Designing a minibinder against a DUF86 domain-containing protein

The surface that this binder covers is a mostly helical face of a DUF86 domain-containing protein from Candidatus Pacearchaeota, with nonpolar and aromatic side chains bordered by charged ones. The binder has 67 residues and three helices.

Target sequence: MYDIERIGKIVSDIERYLKEIEGYNINFTKDLEDSKNYHASSMIVFAIFNRIIDLGGEIISAERLGAPNAYQDIMPLLAKAGLMNKSEAEDLNKLVIKRNILAHFYEDIDEKELFSILKELVLVKKFVEKIKKRISKNREI

Starting binder sequence: MESIKNLSLEEVIELMAAMLFRGEISGFFKFFEEHIDNMSPGEDPKFFRQFFKIYDKLKLKRFRRRQ

Predicted complex (target, then binder):
């Protein structure tokens, strides 16, 4: 059974965080040479990546899709259950890996790498929509 | 938040991590904007490394409670 209140909060947080990044108007790698832009976006992206892990975990728990041993197990389990194809799960799992890079190697991430991460946030938007569609379909049945 | 001006760096980090973890984005940015302007250039990596550590600690604690 889906925890709709918790899922709703996670989705709301992701959507607010995505909107907040858009407000920084980071359109070029050069914009990340501004210390405020760099640090704010890296912290918000970290929170977003942790939220997609939490969101995937809620689906795994509600649908009883297994017991992940690590964060990297979450997206493959969702793909096995048909939420997304293998390629989509691999792309999302790269974001999970980048979350770990932010946590442990923050000092080694340059502006070009962070900009690349920001461009991949479209994958987060797509993931959220797939989750919403999955929940809506399953509650109709 | 009655007194954000006299907080230690560690206290600022703990509040910011907790706020972002809980989804309190406005409070997070209030602390961020105030403290990033006053930070020495050499302090940035240490500050943000500690931020990520504290955030992960909160996430792990919540995960254990749901188990």
């Amino acid at each position: 059974m889906y925890d709709i209140e918790r899922i709703g909060k996670i989705v709301s947080d992701i959507e607010r965080y995505l909107k907040e990044i858009e407000g920084y108007n980071i359109n070029f790698t050069k914009d990340l040479e501004d210390s405020k832009n760099y640090h704010a976006s890296s912290m918000i992206v970290f929170a977003i990546f942790n939220r997609i892990i939490d969101l995937g975990g809620e689906i795994i728990s509600a649908e009883r899709l297994g017991a992940p041993n690590a964060y990297q197990d979450i997206m493959p389990l969702l793909a096995k259950a048909g939420l997304m194809n293998k390629s989509e799960a691999e792309d999302l799992n790269k974001l999970v890996i980048k979350r770990n890079i932010l946590a442990h190697f923050y000092e080694d991430i340059d502006e070009k790498e962070l900009f690349s991460i920001l461009k991949e946030l479209v994958l987060v938007k797509k993931f959220v929509e797939k989750i919403k569609k999955r929940i809506s379909k399953n509650r109709e049945i | 938040m009655e007194s954000i001006k006299n907080l230690s760096l560690e206290e600022v980090i703990e509040l910011m991590a907790a706020m972002l973890f809980r989804g309190e984005i406005s409070g997070f940015f209030k602390f961020f904007e105030e403290h990033i302007d006053n930070m020495s250039p050499g302090e940035d990596p240490k500050f943000f490394r500690q931020f990520f550590k504290i955030y992960d600690k909160l996430k792990l604690k919540r995960f254990r409670r749901r188990q």

All structures and changes in binding here come from computation, and none from experiment. Each variant is made from, and compared with, the best design so far, called the template. Replaced residues always belong to the binder, and the partners they touch belong to the target.

1. Binder Gly23, in a loop, hydrogen-bonds through its backbone to target Arg16 and Tyr17. Lys59, in helix 3, touches target Asn50 and Tyr71 and forms a salt bridge with Asp54. What does Gly23Glu + Lys59Ile do? Result: It is predicted to weaken binding, and no reliable complex emerges. Isoleucine cannot keep the salt bridge, and glutamate may be repelled by target Asp13, but the two effects cannot be separated.

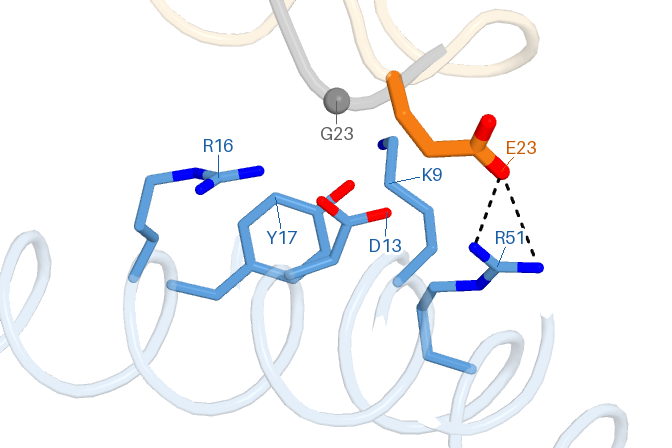
Gly23Glu near target Asp13, Arg16 and Tyr17, with the old side chain gray, the new one orange and target residues blue. In every panel, a dashed line is a polar contact in that particular model; the description keeps to bonds found in a majority of the models.

2. Phe28 in helix 2 rests on target Met43. In helix 3, Asp56 pairs with target Arg99, and Arg66 pairs with Glu58 while lying near the like-charged Arg6. How does Phe28Leu + Asp56Tyr + Arg66Gln fare? Result: It comes out behind in the prediction, with its placement uncertain. Giving up the salt bridges may cost more than relieving the repulsion gains.

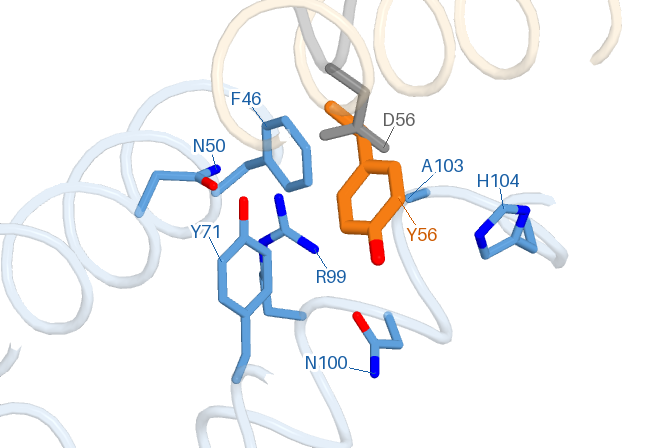
Asp56Tyr with target Arg99, Ala103 and His104.

3. Ile25, in helix 2, lies against target Tyr17 and Glu20. What follows from Ile25Leu? Result: The variant is predicted to bind better and becomes the template. Leucine has the same partners, so the contacts do not explain the gain. Branching farther from the backbone, it may simply suit the helix better.

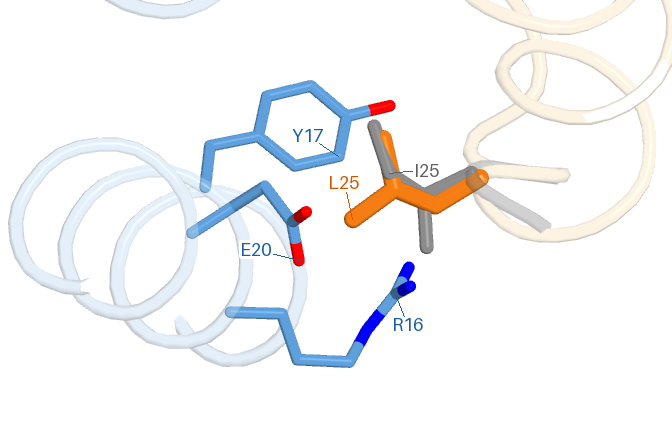
Ile25Leu beside target Arg16, Tyr17 and Glu20.

4. The backbone of Arg22, in helix 1, hydrogen-bonds to target Lys9, while Phe32 in helix 2 covers target Lys36, His39, Ala40 and Met43. What is the effect of Arg22Met + Phe32Ser? Result: A much weaker binder is expected, with no dependable bound arrangement. Methionine could still offer the backbone bond, whereas serine cannot fill the space of a ring, so Phe32Ser is the likelier cause.

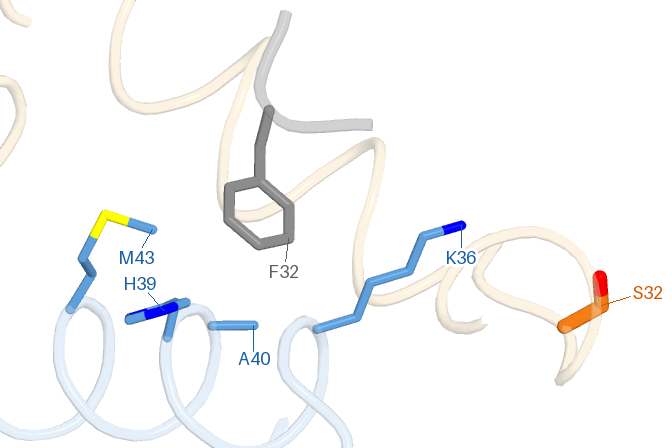
Phe32Ser, laid onto the earlier design's pose, with target Lys36, His39, Ala40 and Met43.

5. Gly23 holds target Arg16 and Tyr17 using only its backbone. What does Gly23Gln do alone? Result: It is predicted to weaken binding. Glutamine touches target Asp13 and hydrogen-bonds to Tyr17, but binder Leu20 and Phe21 lose their backbone bonds to target Arg51, and binder Arg22 loses its bond to Lys9. Making room for a side chain seems to disturb the neighboring backbone in this template.

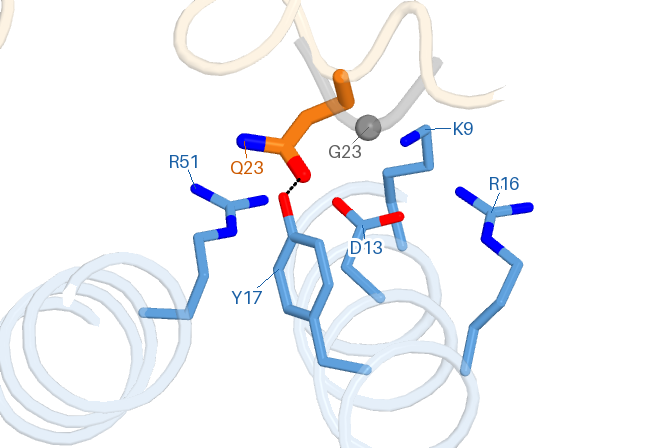
Gly23Gln among target Lys9, Asp13, Tyr17 and Arg51.

6. Phe29, in helix 2, contacts target Glu20, Tyr24 and Ile44. How does Phe29Ile compare? Result: It comes out far ahead in the prediction and is carried forward. Isoleucine keeps only the Glu20 contact, but binder Leu20 and Phe28 now reach target Ile44. A smaller nonpolar side chain probably lets its neighbors settle closer, outweighing the loss of some polar contacts elsewhere.

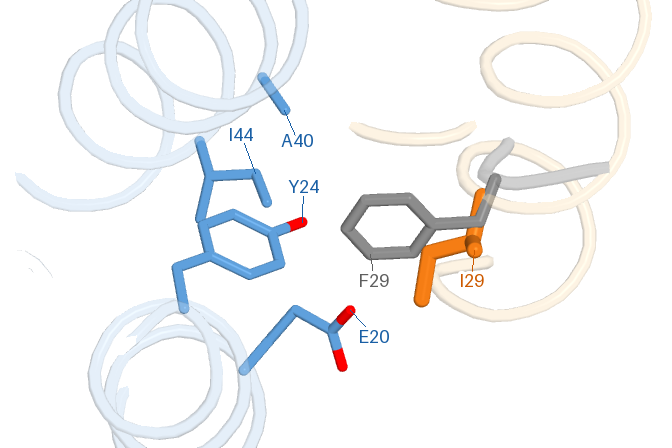
Phe29Ile with target Glu20, Tyr24, Ala40 and Ile44.

7. In helix 3, Pro45 grazes target Glu107, and Phe48 sits against His39, Met43 and Tyr106. Gly23 still bonds to target Arg16 and Tyr17. What comes of Gly23Gln + Pro45Arg + Phe48Gly? Result: This variant is predicted to bind worse. Gln23 touches target Asp13 and Arg51, and Arg45 bonds to Tyr38, Ile109 and Glu111, but Gly48 makes almost no contact. Exchanging a well-packed ring for a helix-loosening glycine may outweigh the additions.

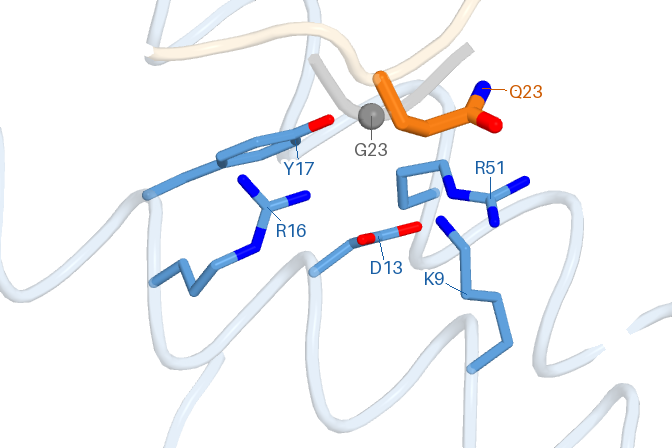
Gly23Gln beside target Asp13, Arg16 and Arg51.

8. Met19, in helix 1, only brushes target Tyr17, which shares the Gly23 backbone with Arg16. What happens with Met19Ile + Gly23Gln? Result: The pair is predicted to be tolerated, with binding about unchanged, and the template stays. Ile19 has no lasting contact, while Gln23 hydrogen-bonds to target Arg16, Tyr17 and Arg51. Binder Leu20 lets go of target Tyr17 and Ile44, so gains and losses may cancel.

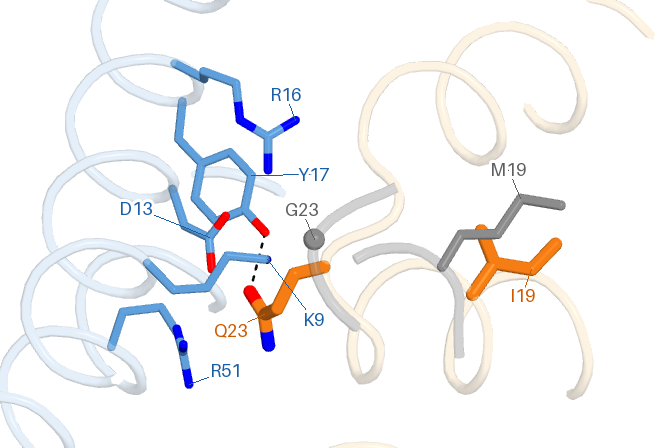
Met19Ile + Gly23Gln with target Asp13, Arg16, Tyr17 and Arg51.

9. Phe28 now lies on target Met43 and Ile44. In helix 3, Pro45 skims target Glu107, and Arg49 forms a salt bridge with it. How does Phe28Ser + Pro45Arg + Arg49Lys fare? Result: It is predicted to strengthen binding, and all three replacements enter the template. Ser28 scarcely reaches target Met43, Arg45 leans on Tyr38, and Lys49 touches Glu107 without the bridge. Binder Leu25 gains target Ile44 and Ala47, and binder Ser26 hydrogen-bonds to Glu20. Removing the ring may let helix 2 reseat, although no single replacement can be credited.

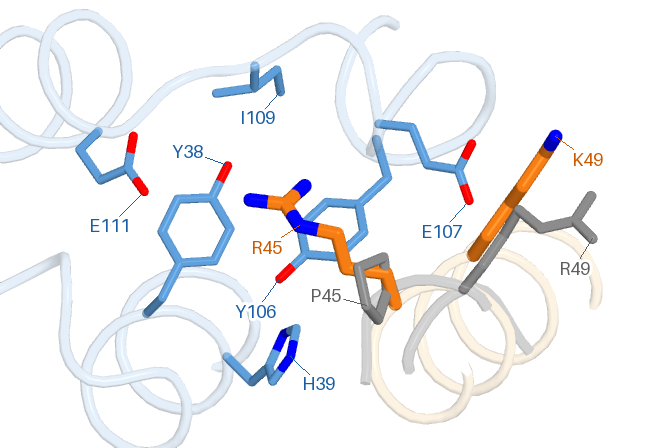
Pro45Arg + Arg49Lys with target Tyr38, Glu107 and Glu111.

10. Lys46, in helix 3, makes only glancing contact with target Glu107. What does Lys46Glu do? Result: It is predicted to be severely damaging, and the binder can no longer be placed with confidence. The reversal puts a negative charge near an acidic part of the target, so repulsion is a plausible cause. A residue can matter while touching very little.

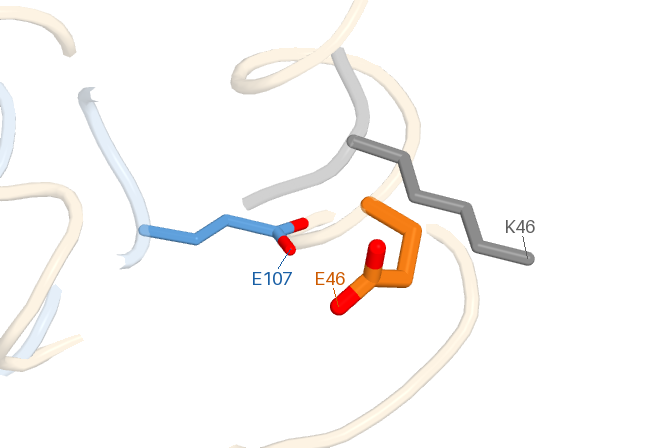
Lys46Glu, laid onto the earlier design's pose, near target Glu107.

11. Phe32 rests on target His39, Ala40 and Met43, and Leu60 in helix 3 just reaches Tyr71. What follows from Phe32Leu + Leu60Ile? Result: The variant falls far behind in the prediction. Ile60 gains packing and a backbone hydrogen bond with target Tyr71, yet Leu32 retains only His39. Together with variant 4, this suggests that position 32 needs its ring, though neither variant changes it alone.

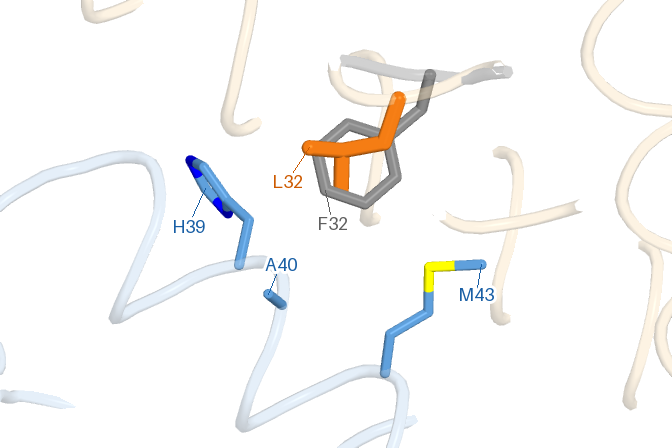
Phe32Leu with target His39, Ala40 and Met43.

12. Along helix 3, Asp44 hydrogen-bonds to target His39, Lys59 pairs with Asp54, and Phe63 spans Pro68 through Tyr71. What is the effect of Asp44Gly + Lys59Tyr + Phe63Gln? Result: It is predicted to bind much worse. Gly44 hardly meets target His39, while Tyr59 and Gln63 both hydrogen-bond to Asp54. These neutral bonds are probably a poor exchange for a salt bridge and broad aromatic packing.

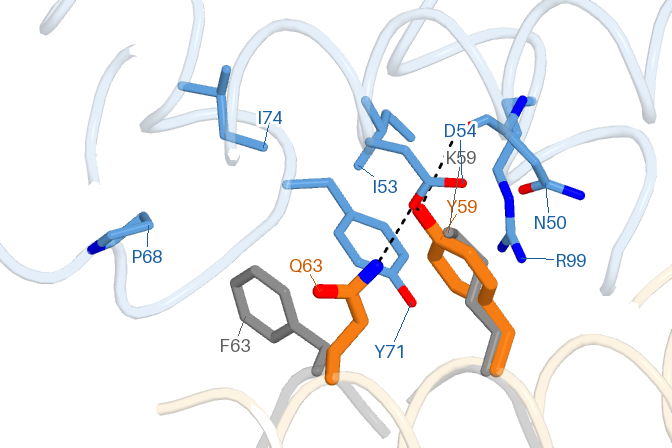
Lys59Tyr + Phe63Gln with target Asn50, Asp54, Pro68 and Tyr71.

13. Leu25 nestles among target Tyr17, Met43, Ile44 and Ala47. In helix 3, Tyr55 touches target Phe46, and Lys59 bridges to Asp54. How does Leu25Gln + Tyr55Met + Lys59Pro compare? Result: It is expected to be a far weaker binder, and its modelled position is unreliable. Glutamine brings a polar group to a largely nonpolar patch and proline tends to break helices, so several causes are possible.

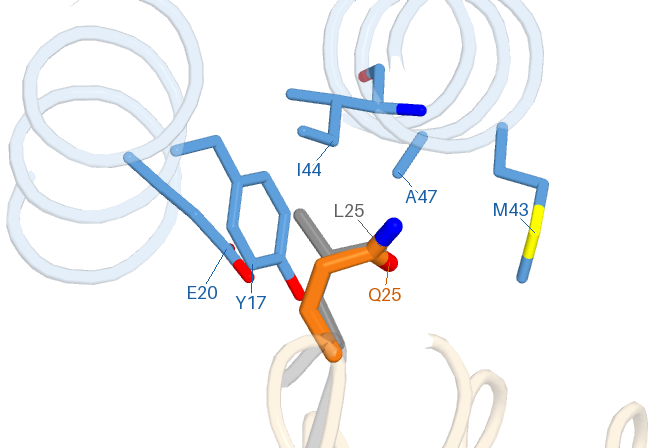
Leu25Gln among target Tyr17, Met43, Ile44 and Ala47.

14. Leu20, in helix 1, lightly touches target Tyr17, Phe46 and Ala47. Lys59 lies along target Asn50, Ile53 and Tyr71 to meet Asp54, and the terminal Gln67 contacts Pro68. What comes of Leu20Ile + Lys59Val + Gln67Lys? Result: The set is predicted to weaken binding greatly. Ile20 remains marginal, Val59 keeps only target Asn50, and Lys67 finds no steady partner. Valine's short reach and lack of charge may be responsible, in keeping with the earlier variants that replace Lys59.

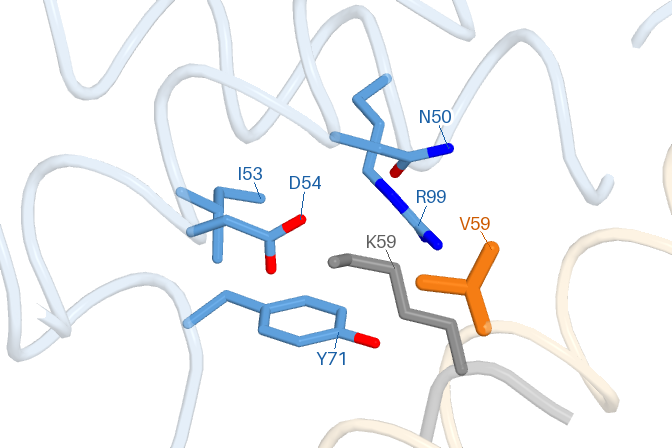
Lys59Val with target Asn50, Ile53, Asp54 and Tyr71.

15. Met16, in helix 1, and Ile29 both touch target Met43, and Ile29 also meets target Ile44. What happens with Met16Ile + Ile29Arg? Result: The prediction puts it far behind. Ile16 nearly loses target Met43, while Arg29 turns to Tyr24, Ala40 and Asn37. Binder Leu25 also loses target Ala47. Withdrawing nonpolar cover from this patch probably costs more than arginine's new contacts return.

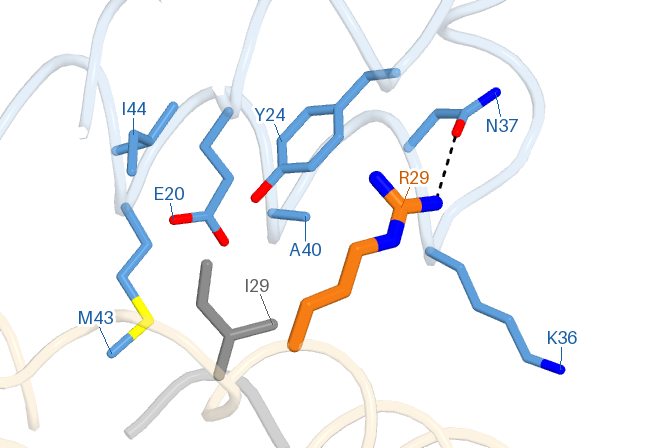
Ile29Arg with target Tyr24, Asn37, Ala40, Met43 and Ile44.

16. Asp37, in the loop after helix 2, forms a salt bridge with target Lys36. What does Asp37Tyr do? Result: Predicted binding is about level, and the replacement is not kept. Tyr37 has no consistent contact with the target. The lost bridge apparently contributes little, as is common for charge pairs exposed to water.

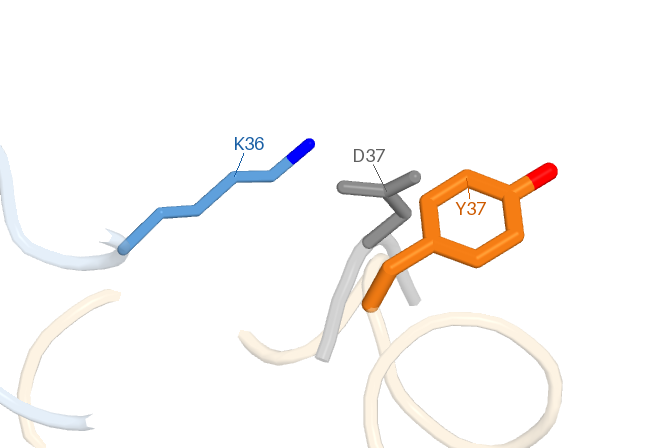
Asp37Tyr near target Lys36.

17. Phe48 lies against target His39 and Tyr106, and Phe63 covers Pro68 through Tyr71. How does Phe48Arg + Phe63Gln fare? Result: The pair is predicted to be very damaging. Arg48 keeps the old partners and adds hydrogen bonds to target Tyr38 and Ile109, but Gln63 loses steady contact. Binder Arg22 and Gly23 also lose their backbone bonds to the target, which suggests that one or both rings help position the whole binder.

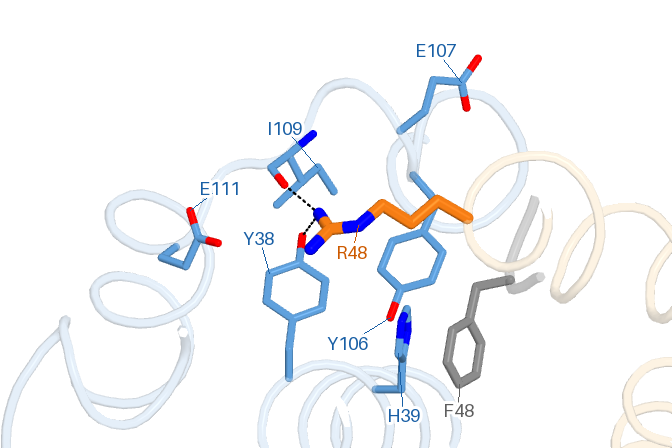
Phe48Arg, with the old binder laid onto the new pose, beside target Tyr38, His39, Tyr106 and Ile109.

18. Gly23 makes backbone bonds to target Arg16 and Tyr17, and Asp44 both touches and hydrogen-bonds to His39. What follows from Gly23Gln + Asp44Ala? Result: The combination is predicted to be advantageous and becomes the template. Gln23 keeps the backbone bonds, adds a hydrogen bond to target Tyr17, and touches Asp13 and Arg51. Ala44 still rests on target His39 and may favor the helix. Since Gly23Gln alone is predicted to weaken an earlier template, the gain may depend on Asp44Ala or on the replacements adopted in between.

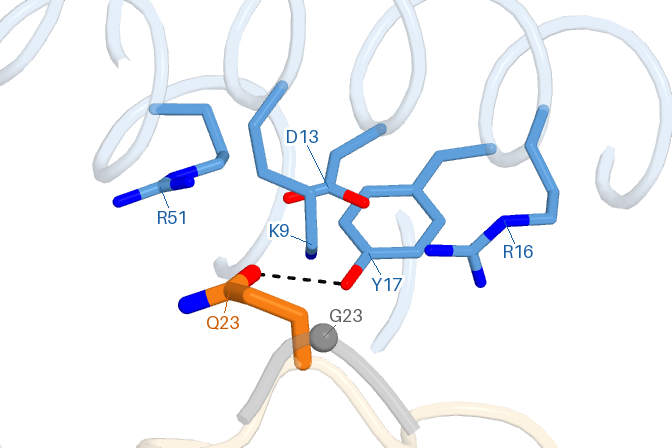
Gly23Gln with target Asp13, Arg16, Tyr17 and Arg51.

19. In helix 2, Ser26 hydrogen-bonds to target Glu20, and Glu33 pairs with Lys36. Phe63 sits on target Pro68, Ala70 and Tyr71. What is the effect of Ser26Arg + Glu33Phe + Phe63Gln? Result: It is expected to be a much weaker binder. Arg26 gains a salt bridge with target Glu20, Phe33 touches Lys36 without one, and Gln63 offers only a hydrogen bond to Tyr71. Lost aromatic packing is a likely contributor, since every variant containing Phe63Gln is predicted to bind far worse, though always alongside other replacements.

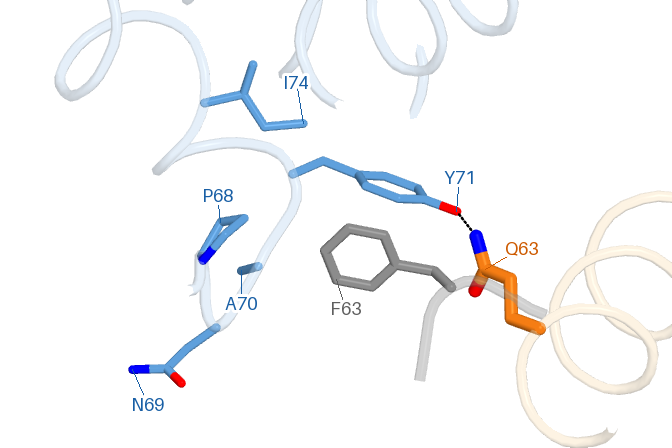
Phe63Gln with target Pro68, Ala70 and Tyr71.

The best design overall is variant 18, which is predicted to bind far better than the start. It carries Gly23Gln + Ile25Leu + Phe28Ser + Phe29Ile + Asp44Ala + Pro45Arg + Arg49Lys.

Final binder sequence: MESIKNLSLEEVIELMAAMLFRQELSGSIKFFEEHIDNMSPGEARKFFKQFFKIYDKLKLKRFRRRQ

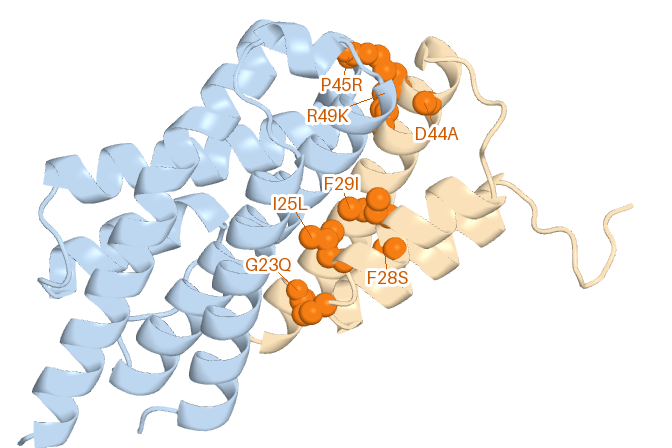
The final complex, with the target pale blue, the binder pale orange and side chains that differ from the start as orange spheres.

Against this target, the predictions favor compact nonpolar side chains over the patch formed by target Met43, Ile44 and Ala47. Leucine at binder position 25 and isoleucine at 29 have the clearest support, since each is tested alone, while position 28 can be as small as serine. Binder Met16, Phe48, Phe51, Phe52 and Tyr55 extend the cover across target Met43, Phe46 and Tyr106. The predictions also favor keeping phenylalanine at binder positions 32, 48 and 63, although that evidence comes from combined replacements and Phe32 is not among the final model's main contacts.

Around this center, they favor matching charges: binder Lys59 with target Asp54, binder Asp56 with target Arg99, and positive side chains at binder positions 45, 46 and 49 near target Glu107 and Glu111. Binder position 23 supplies backbone bonds to target Arg16 and Tyr17, and glutamine suits it only in some settings. The changes to avoid, by these predictions, are glutamate at position 46, polar side chains at 25 or 29, and giving up Lys59 or the ring of Phe63, even when new hydrogen bonds appear in exchange.